The starting design was a 121-residue nanobody modelled against a largely helical surface of a tetratricopeptide repeat protein from Rhodobacterales.

Target sequence: MVSLIVAAFIYIPKYLDEEQRARDNSKGCKQYREFLQTAENWNKLGDTDQAKGVYNIAIDLFRKGKCTRIH

Starting design: QVQLVETGGGSVQAGDSLTLSCAASERTSSFKFIGWYRQVPGKEREPVAALRIGNGKANYADSVEGRFTISRDNAKNTMYLRMSSLKPEDTAVYYCAAFRIDSSGNPHLYWGQGTQVTVSS

Folding the sequences together gives this model.
Amino acid sequence: MVSLIVAAFIYIPKYLDEEQRARDNSKGCKQYREFLQTAENWNKLGDTDQAKGVYNIAIDLFRKGKCTRIH
Amino acid sequence: QVQLVETGGGSVQAGDSLTLSCAASERTSSFKFIGWYRQVPGKEREPVAALRIGNGKANYADSVEGRFTISRDNAKNTMYLRMSSLKPEDTAVYYCAAFRIDSSGNPHLYWGQGTQVTVSS
Repeated sequence: MVSLIVAAFIYIPKYLDEEQRARDNSKGCKQYREFLQTAENWNKLGDTDQAKGVYNIAIDLFRKGKCTRIH
Repeated sequence: QVQLVETGGGSVQAGDSLTLSCAASERTSSFKFIGWYRQVPGKEREPVAALRIGNGKANYADSVEGRFTISRDNAKNTMYLRMSSLKPEDTAVYYCAAFRIDSSGNPHLYWGQGTQVTVSS
């Protein structure tokens, strides 16, 4: 009983962290970060309407990729 | 897969002009926007200029506005960055980029390999 509970406290958080890192390193989540930067670059160039359009693409990629790391 | 290849980089003196070219493996009219970016070692890549293909609107970073011009020639599958009144702070690796959404609705952002521009005082 106790050793199963201790094992759960050790292994479940480590497993979840490794799974989150694997998702965040996927092609889709790398593409999300690239489009996020692209949207920010349009803001720097002063075209906020285009920036908004590219942000929407990035948000969709984040959700489809089940990403966890915003930056 | 779209390929982008930059040419025209080199070493010039302050006050000189230089035109960069970016040859695409497809017509430029197939993109939604095209752009030029630059990167100094140790710094983040920054936007320089971008062109919306659909309406022809160009946008520039404040540091280059009035000195740089983005353009394209669809017949040659090529985009350009004409740089005039060059300053030492324009020294960087310049990258071209192109964006489109394919027939399946998937977004694609393509990058060239970069070309070095060095401006001496």

Residues are numbered sequentially along each chain, not by an antibody scheme. All structures and binding effects described here were computed, and none was measured.

In CDR3, F99 and P107 lay against target F35 and I57, and L109 against target E34 and F35. From CDR1, F33 met target T38, W42 and Q50. In CDR2, A50 rested on target W42, R52 formed a salt bridge with target D47, and N59 contacted target L45. The framework also took part: Y37 touched target N41, P47 met target N41, K44 and L45, and W111 hydrogen-bonded to target E34. Each round mutated the best binder so far, called the incumbent, and was compared with it.

Round 1 tested P107Q in CDR3, where the proline contacted target F35 and I57 and its backbone hydrogen-bonded to target Q31. Should the binder carry this mutation, the prediction was that its affinity would fall sharply. The variant could not be placed reliably on the target. Proline restricts the backbone while offering a nonpolar ring, and a flexible, polar glutamine probably supplied neither property.

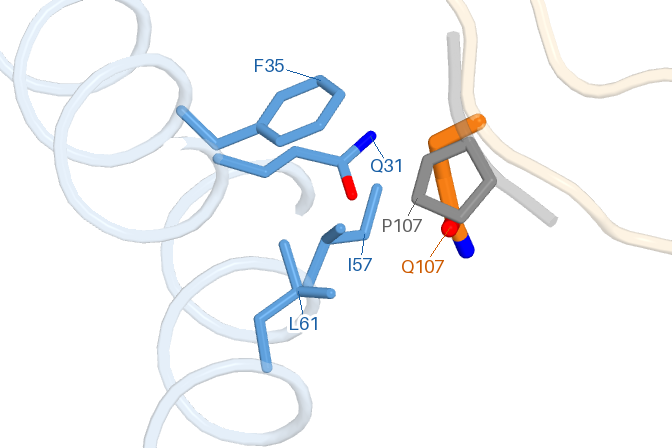
P107Q is shown with target Q31, F35, I57 and L61, with the old side chain gray, the new one orange and target residues blue. Here and below, any dashes link polar atoms that lie close in one sampled model; the description keeps to bonds found in a majority of the models.

Round 2 introduced L109I at a CDR3 position lying against target E34 and F35. Compared with the incumbent, the mutation was predicted to reduce affinity. No dependable binding mode emerged. Isoleucine is about as hydrophobic as leucine but branches closer to the backbone, which suggested that shape mattered here.

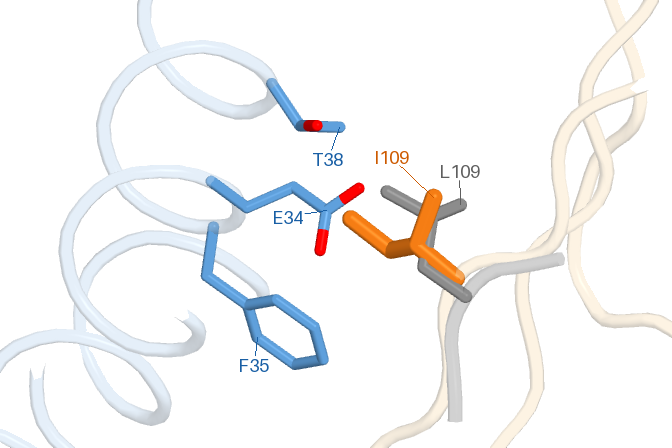
L109I is shown beside target E34, F35 and T38.

Round 3 made N59S in CDR2, where the asparagine touched target L45 and hydrogen-bonded to its backbone. Of the two designs, the better predicted binder was the variant, which became the incumbent. Serine only grazed target W42, L45 and D47, but contacts shifted elsewhere. Binder K57 gained a salt bridge with target D47, R52 reached target W42, and P107 reached target L61, while F33 lost target Q50. The benefit may therefore have come from a resettling of the surrounding interface.

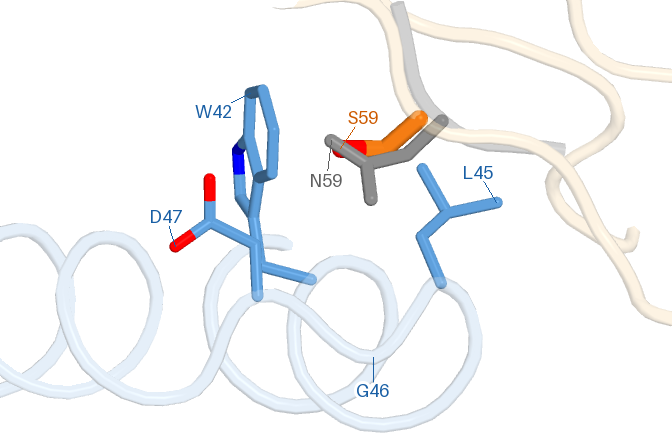
N59S is shown with target W42, L45, G46 and D47.

Round 4 combined K32G+L109N. The CDR1 lysine had no persistent target contact, and the CDR3 leucine lay against target E34 and F35. In this variant, modelled recognition of the target was better, and both mutations were carried forward. G32 likewise made no lasting contact, while N109 kept the leucine's partners and added a hydrogen bond to target T38. This round alone could not assign the gain to either mutation.

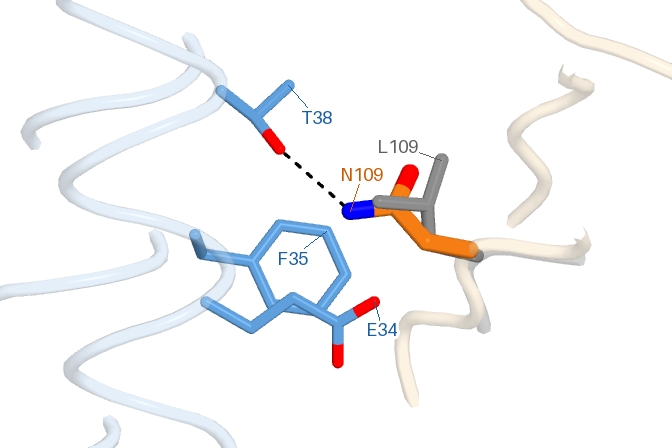
L109N is shown with target E34, F35 and T38.

Round 5 examined S59R in CDR2, where the incumbent's serine now rested against target L45. With arginine there, affinity was expected to hold roughly steady, and the serine was retained. R59 contacted target L45 and D47, but the salt bridge from binder K57 to D47 disappeared. One interaction near this acidic residue appeared to have been traded for another.

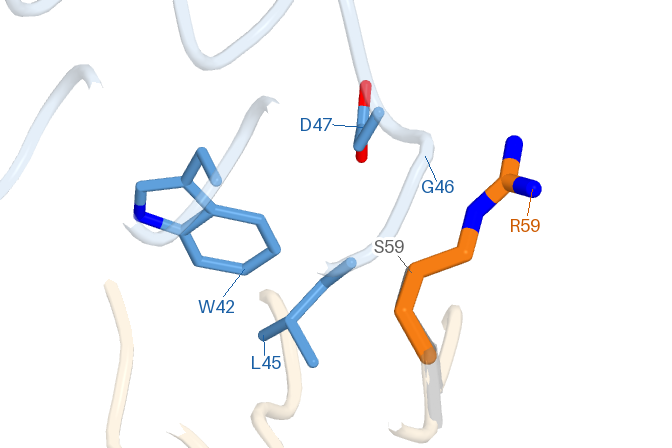
S59R is shown near target W42, L45, G46 and D47.

Round 6 paired F33V+F99W. In CDR1, F33 contacted target T38 and W42, and in CDR3, F99 contacted target F35 and I57. Relative to the incumbent, the pair was predicted to reduce affinity greatly. The position of the binder became uncertain. Valine may have left a gap and tryptophan may have crowded its neighbours, but the two effects could not be separated.

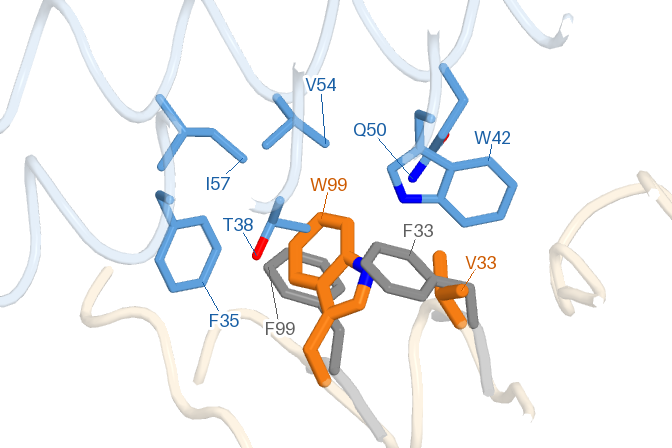
F33V and F99W are shown among target F35, T38, W42, Q50, V54 and I57.

Round 7 tested K57Y, replacing the CDR2 lysine that formed a salt bridge with target D47. Between incumbent and variant, the prediction favored the incumbent by a wide margin. The variant yielded no trustworthy complex. Tyrosine removed the positive charge, but S59R had lost the same salt bridge at no evident cost, so the rigid aromatic ring may also have fitted poorly.

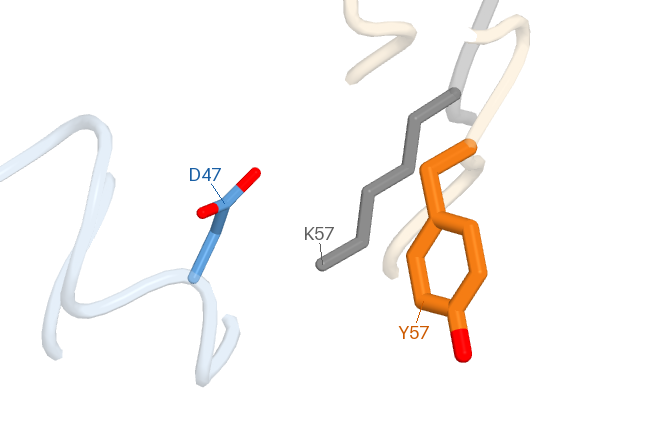
K57Y is shown next to target D47.

Round 8 introduced F33Y+N109S. The CDR1 phenylalanine met target T38 and W42, while the CDR3 asparagine touched target E34 and F35 and hydrogen-bonded to T38. In the double mutant, computed recognition was much poorer. No well-defined arrangement was found. The tyrosine hydroxyl might have been hard to bury, or serine too short to maintain the asparagine's contacts, and either could have been responsible.

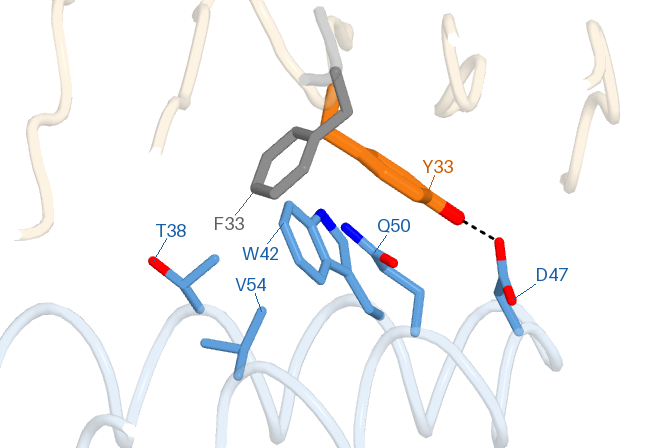
F33Y is shown with target T38, W42, D47, Q50 and V54.

Round 9 made L51N in CDR2, at a leucine that only brushed target W42. With this mutation, the binder's affinity was predicted to fall steeply. The model could not settle on a placement, and so marginal a contact did not explain the loss. This position commonly faces into the nanobody, so a polar residue may have unsettled the loop bearing R52.

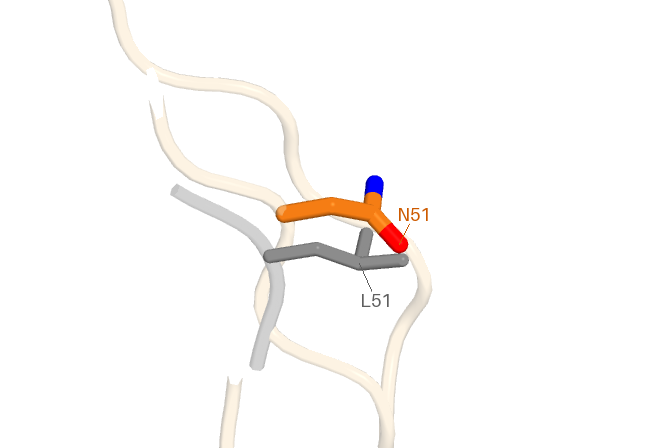
L51N is shown alone, with no target residue close enough to be drawn.

Round 10 tested F99L, at the CDR3 ring lying against target F35 and I57. Compared with the incumbent, it was predicted to weaken binding severely. The resulting complex was too uncertain to interpret. Leucine preserved nonpolar character but not the broad, flat face of phenylalanine. Together with the earlier tryptophan variant, which carried a second mutation, this was consistent with a site suited to the size and shape of a phenyl ring.

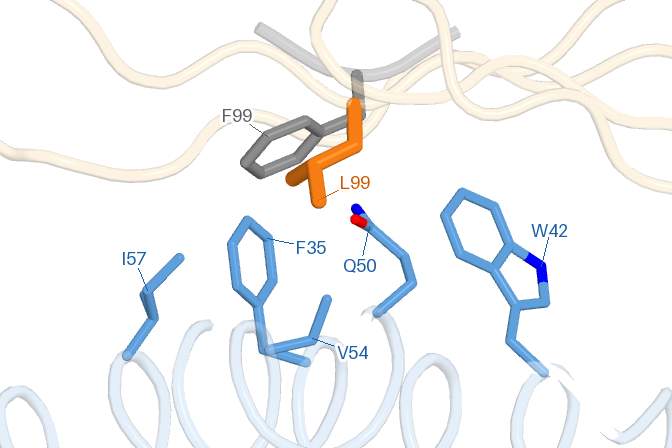
F99L is shown with target F35, W42, Q50, V54 and I57.

Round 11 applied N109L in CDR3, where the asparagine contacted target E34 and F35 and hydrogen-bonded to target T38. Of the two, the stronger computed binder was the variant, and it became the incumbent. The restored leucine kept the E34 and F35 contacts without the hydrogen bond. A nonpolar side chain against F35 was apparently worth more than that bond, provided it had leucine's shape rather than isoleucine's. The new incumbent differed from that of round 3 only by K32G, which pointed to the glycine as the source of the round 4 gain. Contacts did not explain its effect, although glycine may have eased the conformation of CDR1.

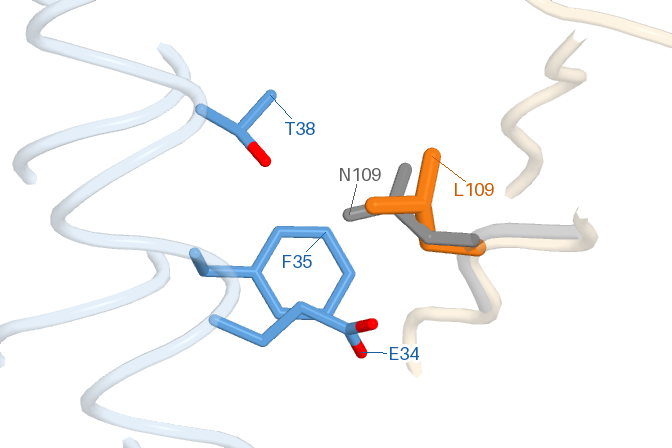
N109L is shown beside target E34, F35 and T38.

Round 12 examined S59T, at the CDR2 serine touching target L45. In the threonine variant, predicted recognition of the target was far poorer. No reliable docking geometry was obtained. Since the much longer arginine had been tolerated, size alone was an unlikely cause, and the added methyl group may have crowded the space next to the backbone.

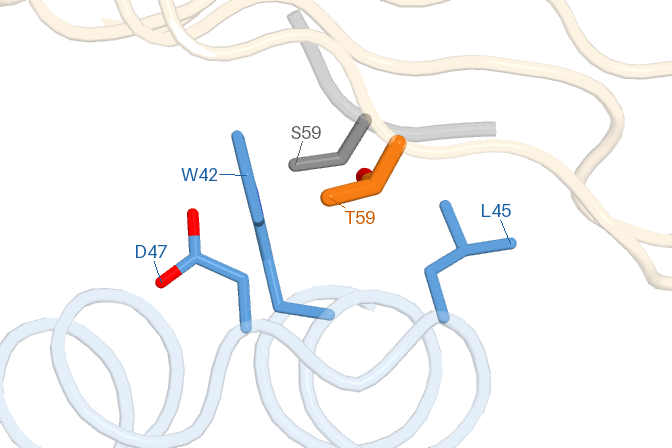
S59T is shown with target W42, L45 and D47.

Round 13 introduced K57R at the CDR2 lysine paired with target D47. Should the binder carry arginine there, its affinity was expected to stay about the same, so the incumbent stood. R57 made only glancing contact with target G46 and D47. A steady salt bridge thus seemed dispensable, and a flexible, positively charged side chain may have sufficed where tyrosine had not.

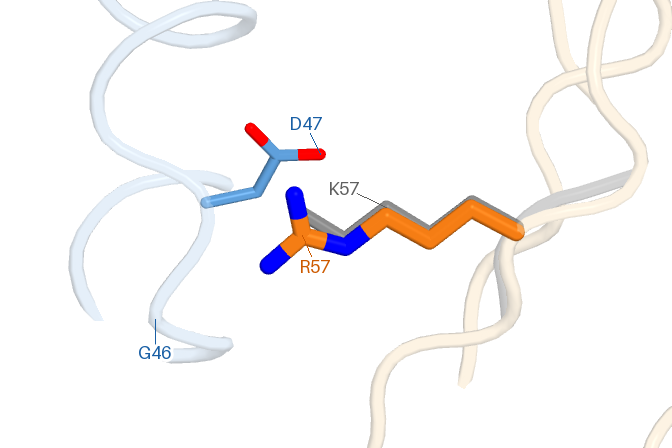
K57R is shown near target G46 and D47.

Round 14 made A50M in CDR2, where the alanine rested on target W42. Against the incumbent, the mutation was predicted to lower affinity. Methionine kept the W42 contact and also reached target L45. The additional contact brought no benefit, perhaps because the longer side chain hindered the close approach to the tryptophan that alanine allowed.

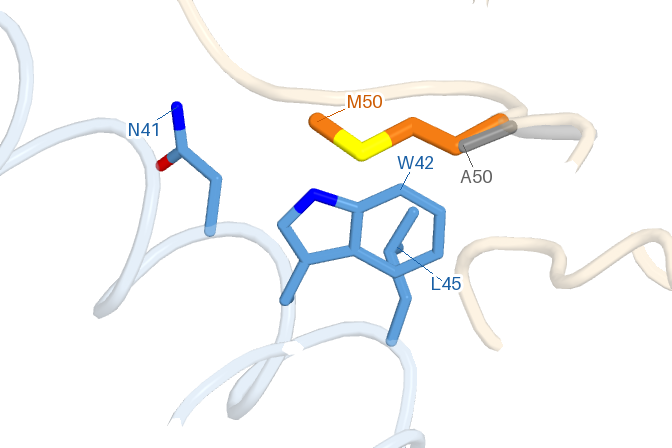
A50M is shown with target N41, W42 and L45.

Round 15 tested R52T. This CDR2 arginine lay along target W42 and Q50 and formed a salt bridge with target D47. Of the two designs, the incumbent was by far the better predicted binder. The variant had no convincing placement. Short, neutral threonine probably could neither pair with D47 nor replace the surface that arginine presented to W42 and Q50.

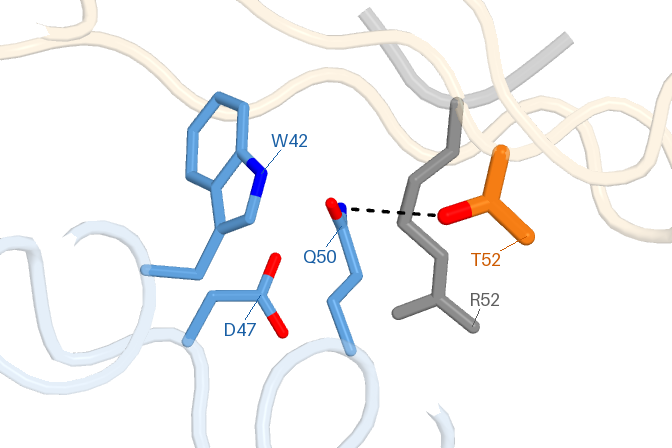
R52T is shown with target W42, D47 and Q50.

Round 16 introduced S59F at the CDR2 serine adjoining target L45. In this variant, modelled recognition was much poorer. Its orientation on the target remained unresolved. Although a nonpolar ring might seem a natural partner for leucine, the results at this position suggested a confined site. It appeared to favor serine over asparagine and to let a flexible arginine extend outward, but to exclude a rigid ring or a branch next to the backbone.

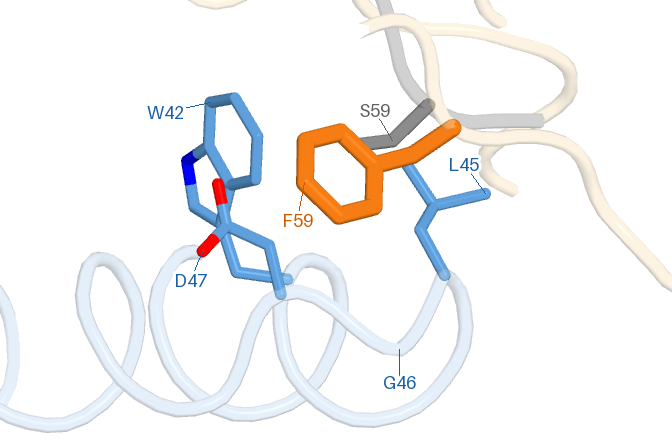
S59F is shown with target W42, L45, G46 and D47.

The best design overall was the incumbent from round 11, which differed from the start by K32G+N59S. It was predicted to bind far better than the starting design, although its modelled interface carried only moderate confidence.

Final design: QVQLVETGGGSVQAGDSLTLSCAASERTSSFGFIGWYRQVPGKEREPVAALRIGNGKASYADSVEGRFTISRDNAKNTMYLRMSSLKPEDTAVYYCAAFRIDSSGNPHLYWGQGTQVTVSS

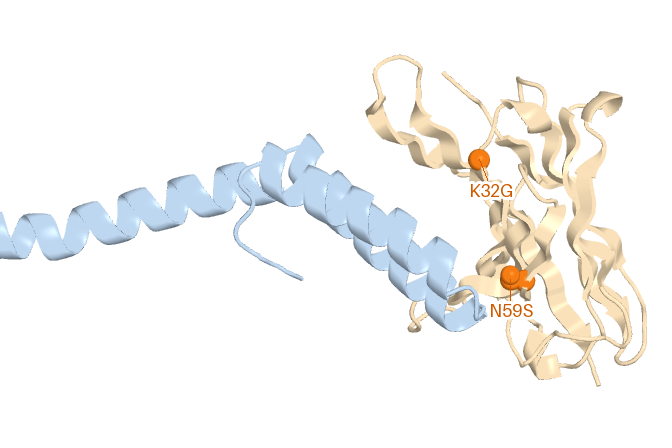
The whole final complex is shown with the target pale blue, the binder pale orange and the side chains that differ from the start as orange spheres.

Taken together, the predictions favored closely fitted nonpolar residues in CDR3: F99 and P107 against target F35 and I57, with the proline also reaching L61 and bonding through its backbone to Q31, and L109 against target E34 and F35. Around target W42, they favored a small residue at binder position 50 and retained F33, although the latter was changed only alongside other mutations. Near target D47, they favored the long, charged R52 and either lysine or arginine at binder position 57. Beside target L45, serine suited position 59, and arginine did about as well. Binder L51 and G32 seemed to matter indirectly, possibly through loop shape. The framework contacts of Y37, P47 and W111 persisted but were not tested.

The predictions disfavored branching next to the backbone at binder positions 59 and 109, aromatic rings at 57 and 59, added bulk at 50, polar replacements at 51 and 107, and smaller side chains at 52 and 99. An extra contact or hydrogen bond did not in itself raise predicted affinity, and at this surface the fit of each side chain appeared to count for more.